# Substitutions in a nanobody against an SRPBCC family protein

The surface this nanobody covered, on an SRPBCC family protein from an Acholeplasmataceae bacterium, had three parts: a largely hydrophobic patch between helices, the exposed edge of a sheet, and a loop with charged residues nearby. All structures and effects on binding described here were computed, and none was measured in an experiment.

Target sequence: MKYQCAVVIDAAIEKVTASFLEIMIMSRTLAPGSETVFSYNLGDREVVMKETIESCDLPGELVVIYEIDGVWNRCVNRFTEEDGKVVFTIESEFVFADDPPVNEENFRNKTQKQMEDFKALVEGNL

Starting nanobody, 125 residues: EVQLVESGGGLVEAGGSLRLSCVASGLNFRTYLMAWFRQVPGQEREFVSHIQILFDRIRYADSVKGRFTISRDNAKNAMYLQMNELKPDDTAVYYCAAARPNAGMASSSEEFDFWGQGTQVTVSS

Computed backbone of the complex, before any changes:
Amino acid sequence: MKYQCAVVIDAAIEKVTASFLEIMIMSRTLAPGSETVFSYNLGDREVVMKETIESCDLPGELVVIYEIDGVWNRCVNRFTEEDGKVVFTIESEFVFADDPPVNEENFRNKTQKQMEDFKALVEGNL
Amino acid sequence: EVQLVESGGGLVEAGGSLRLSCVASGLNFRTYLMAWFRQVPGQEREFVSHIQILFDRIRYADSVKGRFTISRDNAKNAMYLQMNELKPDDTAVYYCAAARPNAGMASSSEEFDFWGQGTQVTVSS
């Protein structure tokens, strides 16, 4: 399952990428293969998640893999300057071990909401 | 004025359970990294757990993993710590703390701007 989300952030790319690393990335290092394990609240239960840095070419791109039991997610995070603002895109790919019936729109909407919340934090609107 | 108020501390026998609460006022709870710290007299504050409210990412100190569970209720502006399988070594004053921005890596006490008054937890053997 693959989809893309985007937001436009009214801030300098240096601020956007620094905030992204501080808020959205759990790893303390960005070297390829860096792994960080943390817990994630799914609402009805808590799961252990692993974050792996696949590649880093910031400020332009950071590729990260997230894994929980039976779910693999690859996120390509891109930052592009346009007209004094930043276009932040995530290309997301999911692979499910059990091949469950999934609604892509639900996953896309969750990704989009997380990006809008990140945008609001960076812009000082939260 | 920002205020964090802890409650739920007390005396419990080893192996028992307690649930701590932290109610926040004067801040928008969901934009903060909320944390529990604990302190034994004569020692520095020790990180216990934090929750990145907006993105639901959680970390625990190794000493409490599998025994403690952090949670939140955004409607009540409240955070909780469910403490199970309590040990005498868990005896401390427990503090609620808040930091901005909502950073997922913060675990040092100097990274937190707002603190509660603390609630005593005493675990007897």

Residues are numbered sequentially along each chain, not by an antibody scheme. In the starting model, the binder's CDR2 made most of the contacts. Its L54 and F55 lay on the helices, D56 and I58 paired with the target's strand, and R57 reached the target's M24, M26 and F38. Each trial modified the incumbent, the best design up to that point, and was compared with it.

## Trial 1: D56Y and R100L

If tested, D56Y with R100L would be expected to finish far behind the starting design. The variant could not be placed reliably on the target. In CDR2, D56 had hydrogen-bonded to the target's N41, including backbone to backbone, while R100 in CDR3 had bonded to the backbone of the target's L126. A bulky ring or the loss of a polar side chain could have been responsible.

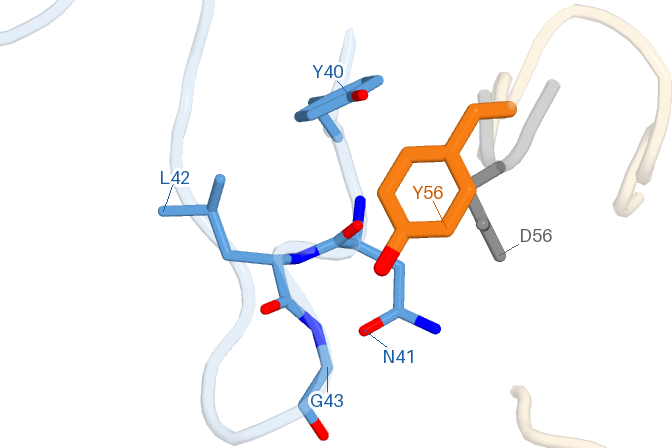
D56Y laid onto the earlier pose near target Y40, N41, L42 and G43, with the old side chain gray, the new one orange and target residues blue. These views use one predicted model apiece and draw its polar contacts as dashes; the text goes by what most predictions agree on, which may be fewer bonds.

## Trial 2: I58M and A103S

On a quick pass, I58M with A103S seemed to help predicted binding. Position 58 kept its backbone hydrogen bond to the target's S39 and its contacts with S39 and E46, and methionine also reached Y40 and N41. A flexible, unbranched side chain may lie along this strand more easily than isoleucine. In CDR3, serine only grazed the target's E22, which alanine had rested against. The wider reach of M58 was the likelier explanation, though neither substitution was tried alone. This variant became the incumbent.

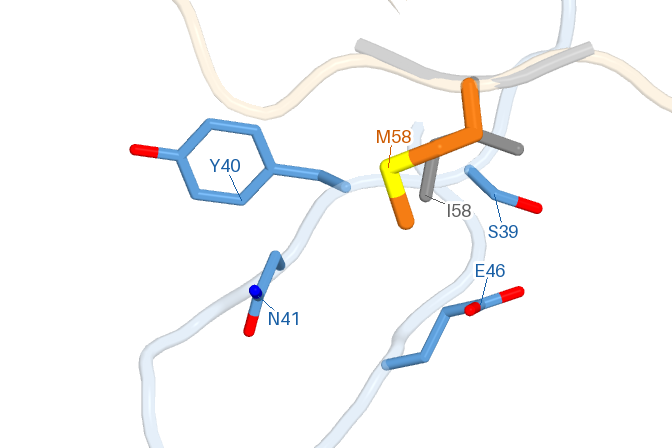
I58M beside target S39, Y40, N41 and E46.

## Trial 3: P101Y and N102V

The predicted call on P101Y with N102V, both in CDR3, was reduced binding. Tyrosine sat against the target's E22, as proline had. Valine exchanged asparagine's faint contacts with target E22 and I23 for a hydrophobic one with L121, while the binder's R100 lost its hydrogen bond to L126. The larger ring may have shifted the loop without adding a partner.

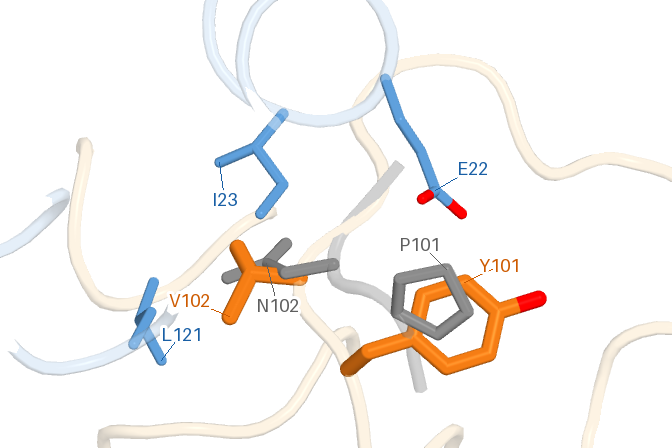
P101Y and N102V with target E22, I23 and L121.

## Trial 4: R30H and R57M

Given R30H and R57M, the model expected greatly diminished binding and found no dependable arrangement for the complex. R30 in CDR1 had been close to the target's K113, so removing its charge might have eased a repulsion. R57, however, had hydrogen-bonded to the backbone of target M24 while lying against M26 and F38. Methionine can supply similar nonpolar contact but cannot donate that bond, making it the likelier culprit.

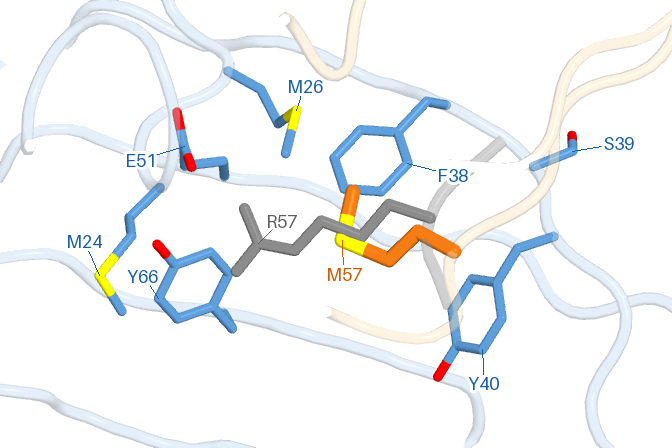
R57M among target M24, M26, F38, Y40 and Y66.

## Trial 5: S103R and G104L

With S103R and G104L, the modelled complex seemed more loosely bound. Arginine formed a salt bridge with the target's E22, and leucine reached M26. But the backbone hydrogen bond from G104 to E22 disappeared, as did binder R57's contact with M26 and R100's bond to L126. Binder D56 gained a hydrogen bond to N41 and lost touch with Y40. Glycine may have allowed a loop shape worth more than the new contacts.

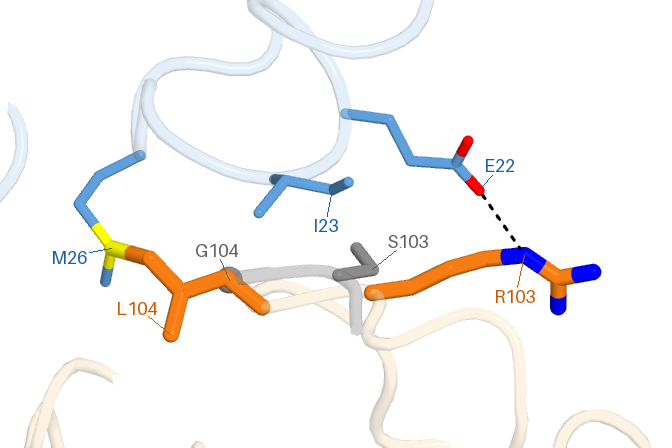
S103R and G104L near target E22, I23 and M26.

## Trial 6: R57Q and E111Q

R57Q with E111Q was predicted to land far behind the incumbent, with no trustworthy binding pose. E111 in CDR3 had no consistent target contact at this stage, so suspicion fell on position 57. Glutamine can donate hydrogen bonds, but it is neutral and shorter than arginine, and may not have reached the backbone of target M24.

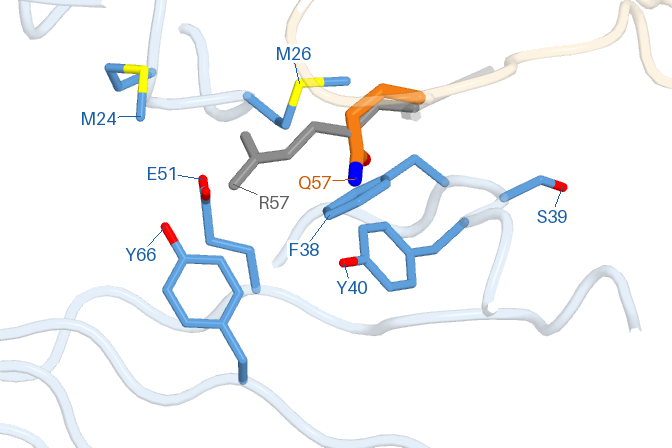
R57Q laid onto the earlier pose, with target M24, M26, F38 and Y66.

## Trial 7: R57K and P101Q

R57K with P101Q looked roughly neutral for predicted binding. Lysine kept the hydrogen bond to target M24 and the contacts with M26 and F38, suggesting that a long chain with a positive tip was what this site required. Glutamine preserved proline's contact with target E22. The binder's S103 settled against E22 too, while R100 lost its bond to L126. The incumbent was retained.

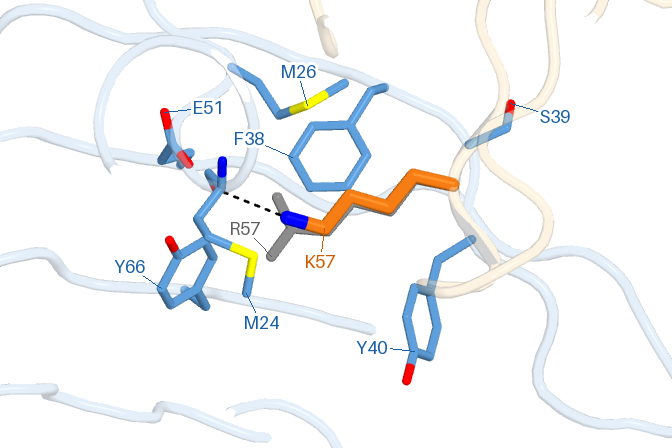
R57K with target M24, M26, F38 and Y66.

## Trial 8: R57W and M58L

For R57W with M58L, the prediction was sharply reduced binding, and the nanobody had no well-defined position. Tryptophan put a rigid, neutral ring where arginine had reached the backbone of target M24. Leucine shortened and branched the side chain that had extended to target Y40 and N41. Either could have disrupted CDR2, though the result fitted a preference for a long cation at 57.

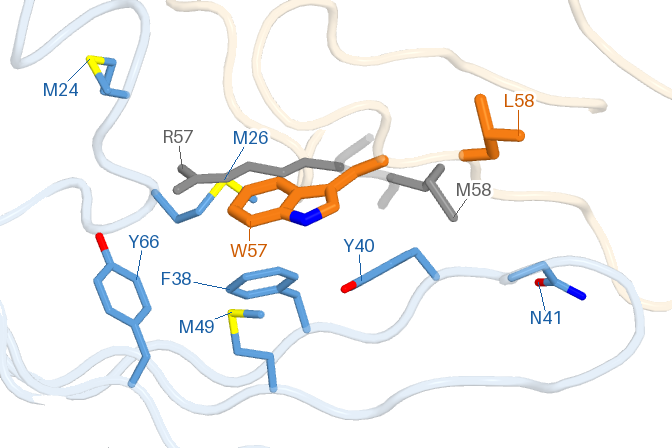
R57W and M58L near target M24, M26, F38, Y40 and N41.

## Trial 9: M58N and N102I

Given M58N and N102I, expected binding was much diminished, and no convincing complex emerged. Asparagine is shorter and more polar than methionine, so it may have covered target S39, Y40, N41 and E46 poorly. Binder N102 had only brushed target E22 and I23, but a branched isoleucine could have altered the shape of CDR3.

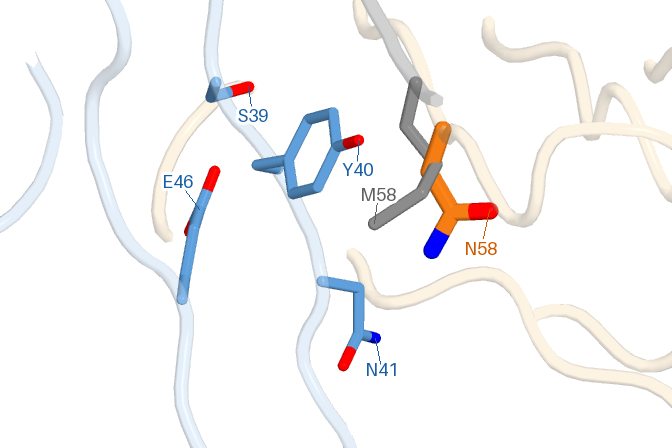
M58N beside target S39, Y40, N41 and E46.

## Trial 10: M58H and P101R

With M58H and P101R, the complex was predicted to be less tightly bound. Histidine kept the backbone bond to target S39 and added a hydrogen bond to E46, but gave up Y40 and N41. Arginine formed a salt bridge with target E22. Binder D56 again gained a bond to N41 and left Y40, and R100 lost its bond to L126. Exposed polar pairs compete with water, which may be why they did not make up for the losses.

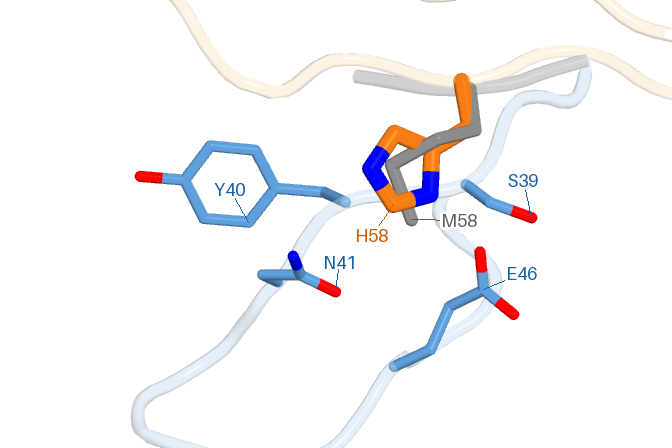
M58H with target S39, Y40, N41 and E46.

## Trial 11: R59Y and N102I

In a test, R59Y with N102I would be expected to trail the incumbent badly. The model could not settle on a bound arrangement. R59 in CDR2 had rested against the target's M26, where a stiff ring might fit less well. However, N102I had now appeared in two such variants, so tyrosine could not be blamed with any certainty.

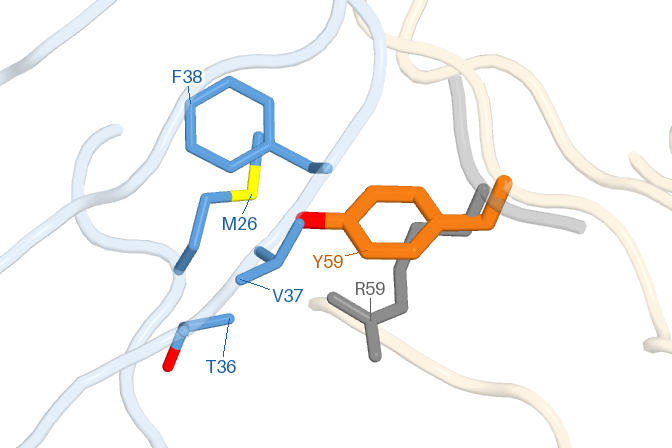
R59Y near target M26, T36, V37 and F38.

## Trial 12: P101A and S107N

A quick look at P101A with S107N, both in CDR3, suggested better predicted binding. Alanine made lighter contact with target E22 than proline had, and asparagine skimmed target R28 just as serine did. Binder D56 lost its contact with Y40, and R100 its bond to L126, so that bond was evidently dispensable. These contacts did not explain the gain, although a small residue in place of proline may have let the loop relax. Both substitutions were carried forward in the new incumbent.

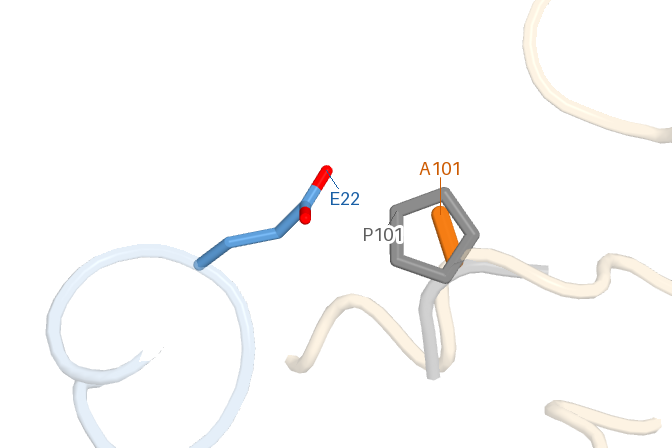
P101A beside target E22.

## Trial 13: T31E and F55W

The computed verdict on T31E with F55W was a large loss of binding, with no credible pose. T31 in CDR1 had touched the target's L121 and L126, unfavorable neighbors for a charged glutamate. F55 had nestled among target I23, M24, Q114, D117 and L121, where tryptophan may have been too large.

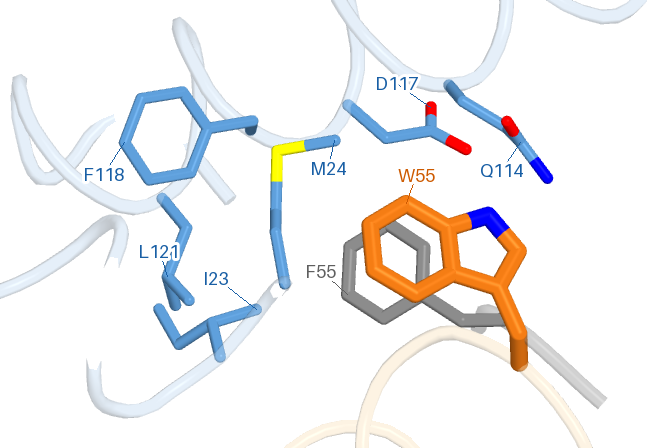
F55W among target I23, M24, Q114, D117, F118 and L121.

## Trial 14: Q52Y and N107R

Given Q52Y and N107R, the model anticipated far weaker binding. In CDR2, tyrosine touched target I23 but lost glutamine's hydrogen bond to its backbone. Arginine at 107 made no lasting contact, perhaps repelled by target R28. Binder L54 also came away from L121, and G104 lost its backbone bond to E22, suggesting a disturbance across both loops.

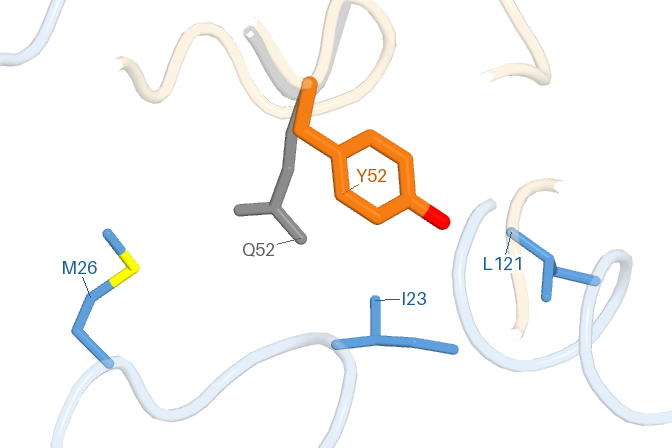
Q52Y with target I23, M26 and L121.

## Trial 15: L54N and F55W

With L54N and F55W, the predicted association was much looser, and its geometry was uncertain. L54 had lain against target D117 and L121, and asparagine offered less hydrophobic surface there. This second poor result with F55W strengthened the suspicion of crowding, without isolating it.

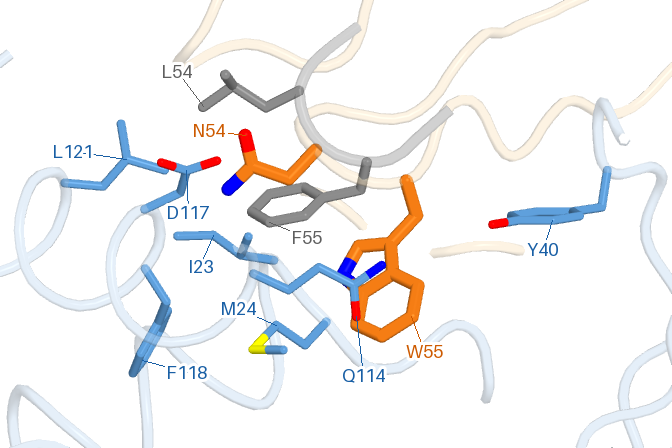
L54N and F55W near target I23, M24, Q114, D117 and L121.

## Trial 16: F55L and N107K

F55L with N107K was forecast to fall well short of the incumbent. Leucine kept target M24 and Q114 but no longer reached I23, D117 or L121, apparently underfilling the patch. Lysine remained at the fringe of target R28, another pairing of like charges. Binder L54 lost L121, R59 lost the incumbent's hydrogen bond to the M26 backbone, and M105 lost S27.

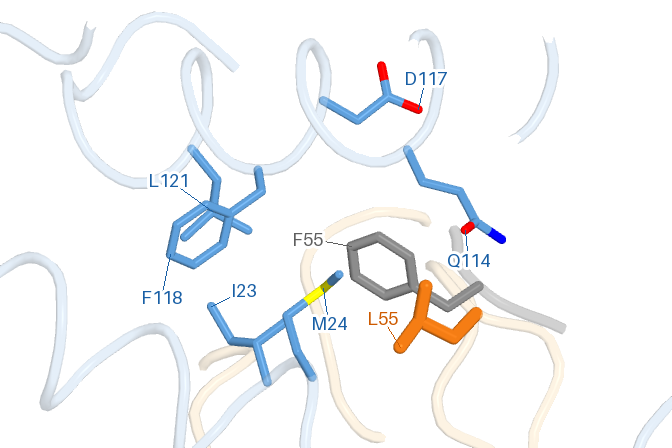
F55L among target I23, M24, Q114, D117, F118 and L121.

## Trial 17: F55N and M105L

F55N with M105L appeared to hurt predicted binding severely, leaving the pose unresolved. Asparagine put a small polar group on the hydrophobic patch. M105 in CDR3 had stretched along target M26, S27 and R28, with a backbone hydrogen bond to R28, and leucine may have followed that loop less well. The loss of phenylalanine could have been enough by itself.

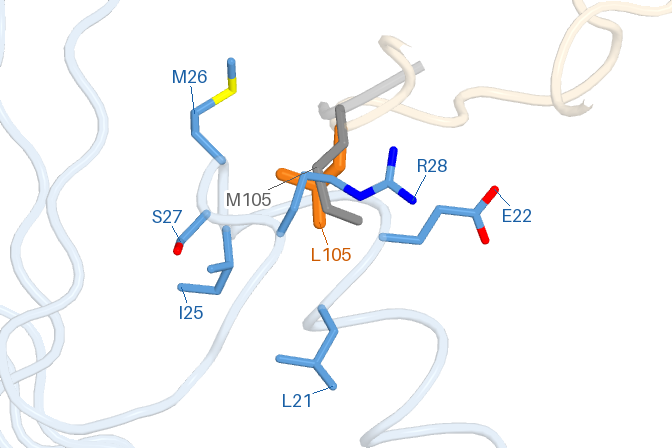
M105L near target E22, I25, M26, S27 and R28.

## Trial 18: N102G and E111D

The prediction for N102G with E111D was much poorer binding. Glycine kept only a slight contact with target E22, dropping those with I23 and L121. In this incumbent, E111 formed a salt bridge with target R28, which the shorter aspartate did not maintain. Binder R59 and G104 lost their hydrogen bonds to the backbones of M26 and E22, and M105 left S27. A floppier loop and a lost ionic tether could both have contributed.

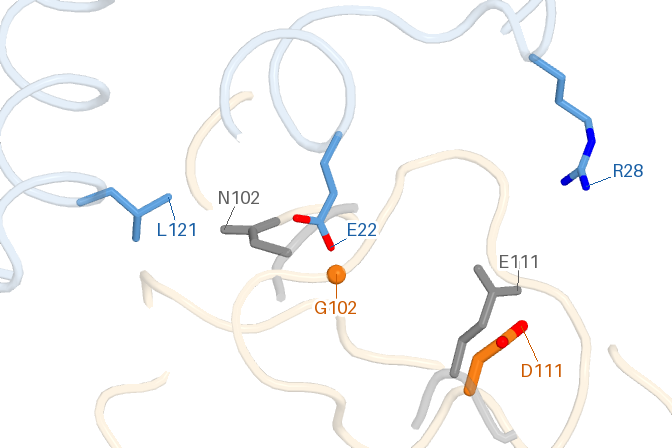
N102G and E111D with target E22, R28 and L121.

## What this target wants from a binder

The best design overall came from trial 12 and carried I58M, P101A, A103S and S107N. It had a confidently modelled interface and was predicted to bind better than the starting nanobody.

Final sequence: EVQLVESGGGLVEAGGSLRLSCVASGLNFRTYLMAWFRQVPGQEREFVSHIQILFDRMRYADSVKGRFTISRDNAKNAMYLQMNELKPDDTAVYYCAAARANSGMANSSEEFDFWGQGTQVTVSS

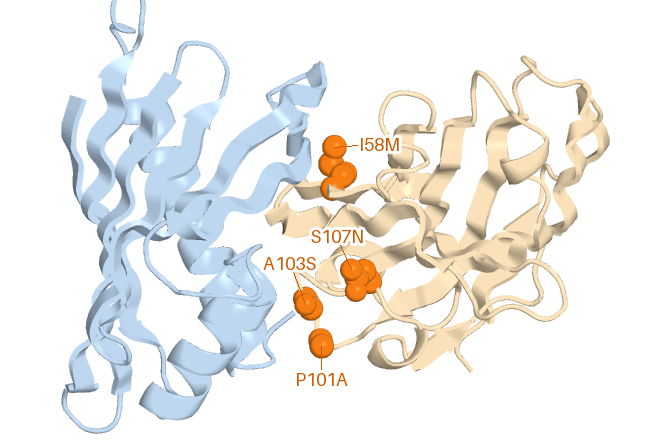
The final complex, with the target pale blue, the binder pale orange and the side chains that differ from the start as orange spheres.

Because substitutions came in pairs, preferences at single positions remain inferences. The predictions favored an interface carried by CDR2. On the target's helices, that meant leucine at binder position 54 and phenylalanine at 55, with variants bearing larger, smaller or polar replacements for F55 all faring poorly. Position 57 suited arginine or lysine, long enough to lie against target M26 and F38 and bond to the M24 backbone. Along the strand, the predictions favored keeping D56 and a flexible methionine at 58. Binder Q52 and R59 added hydrogen bonds to the target's backbone, and Y60 bonded to its E46.

In CDR3, the predictions favored small residues at 101 and 103, asparagine at 102, glycine at 104 for the backbone bond to target E22, methionine at 105 along the target's loop, and glutamate at 111 to reach R28. They argued against neutral replacements at 57, a positive charge at 107, and bulky CDR3 side chains, even those that made a new salt bridge with E22.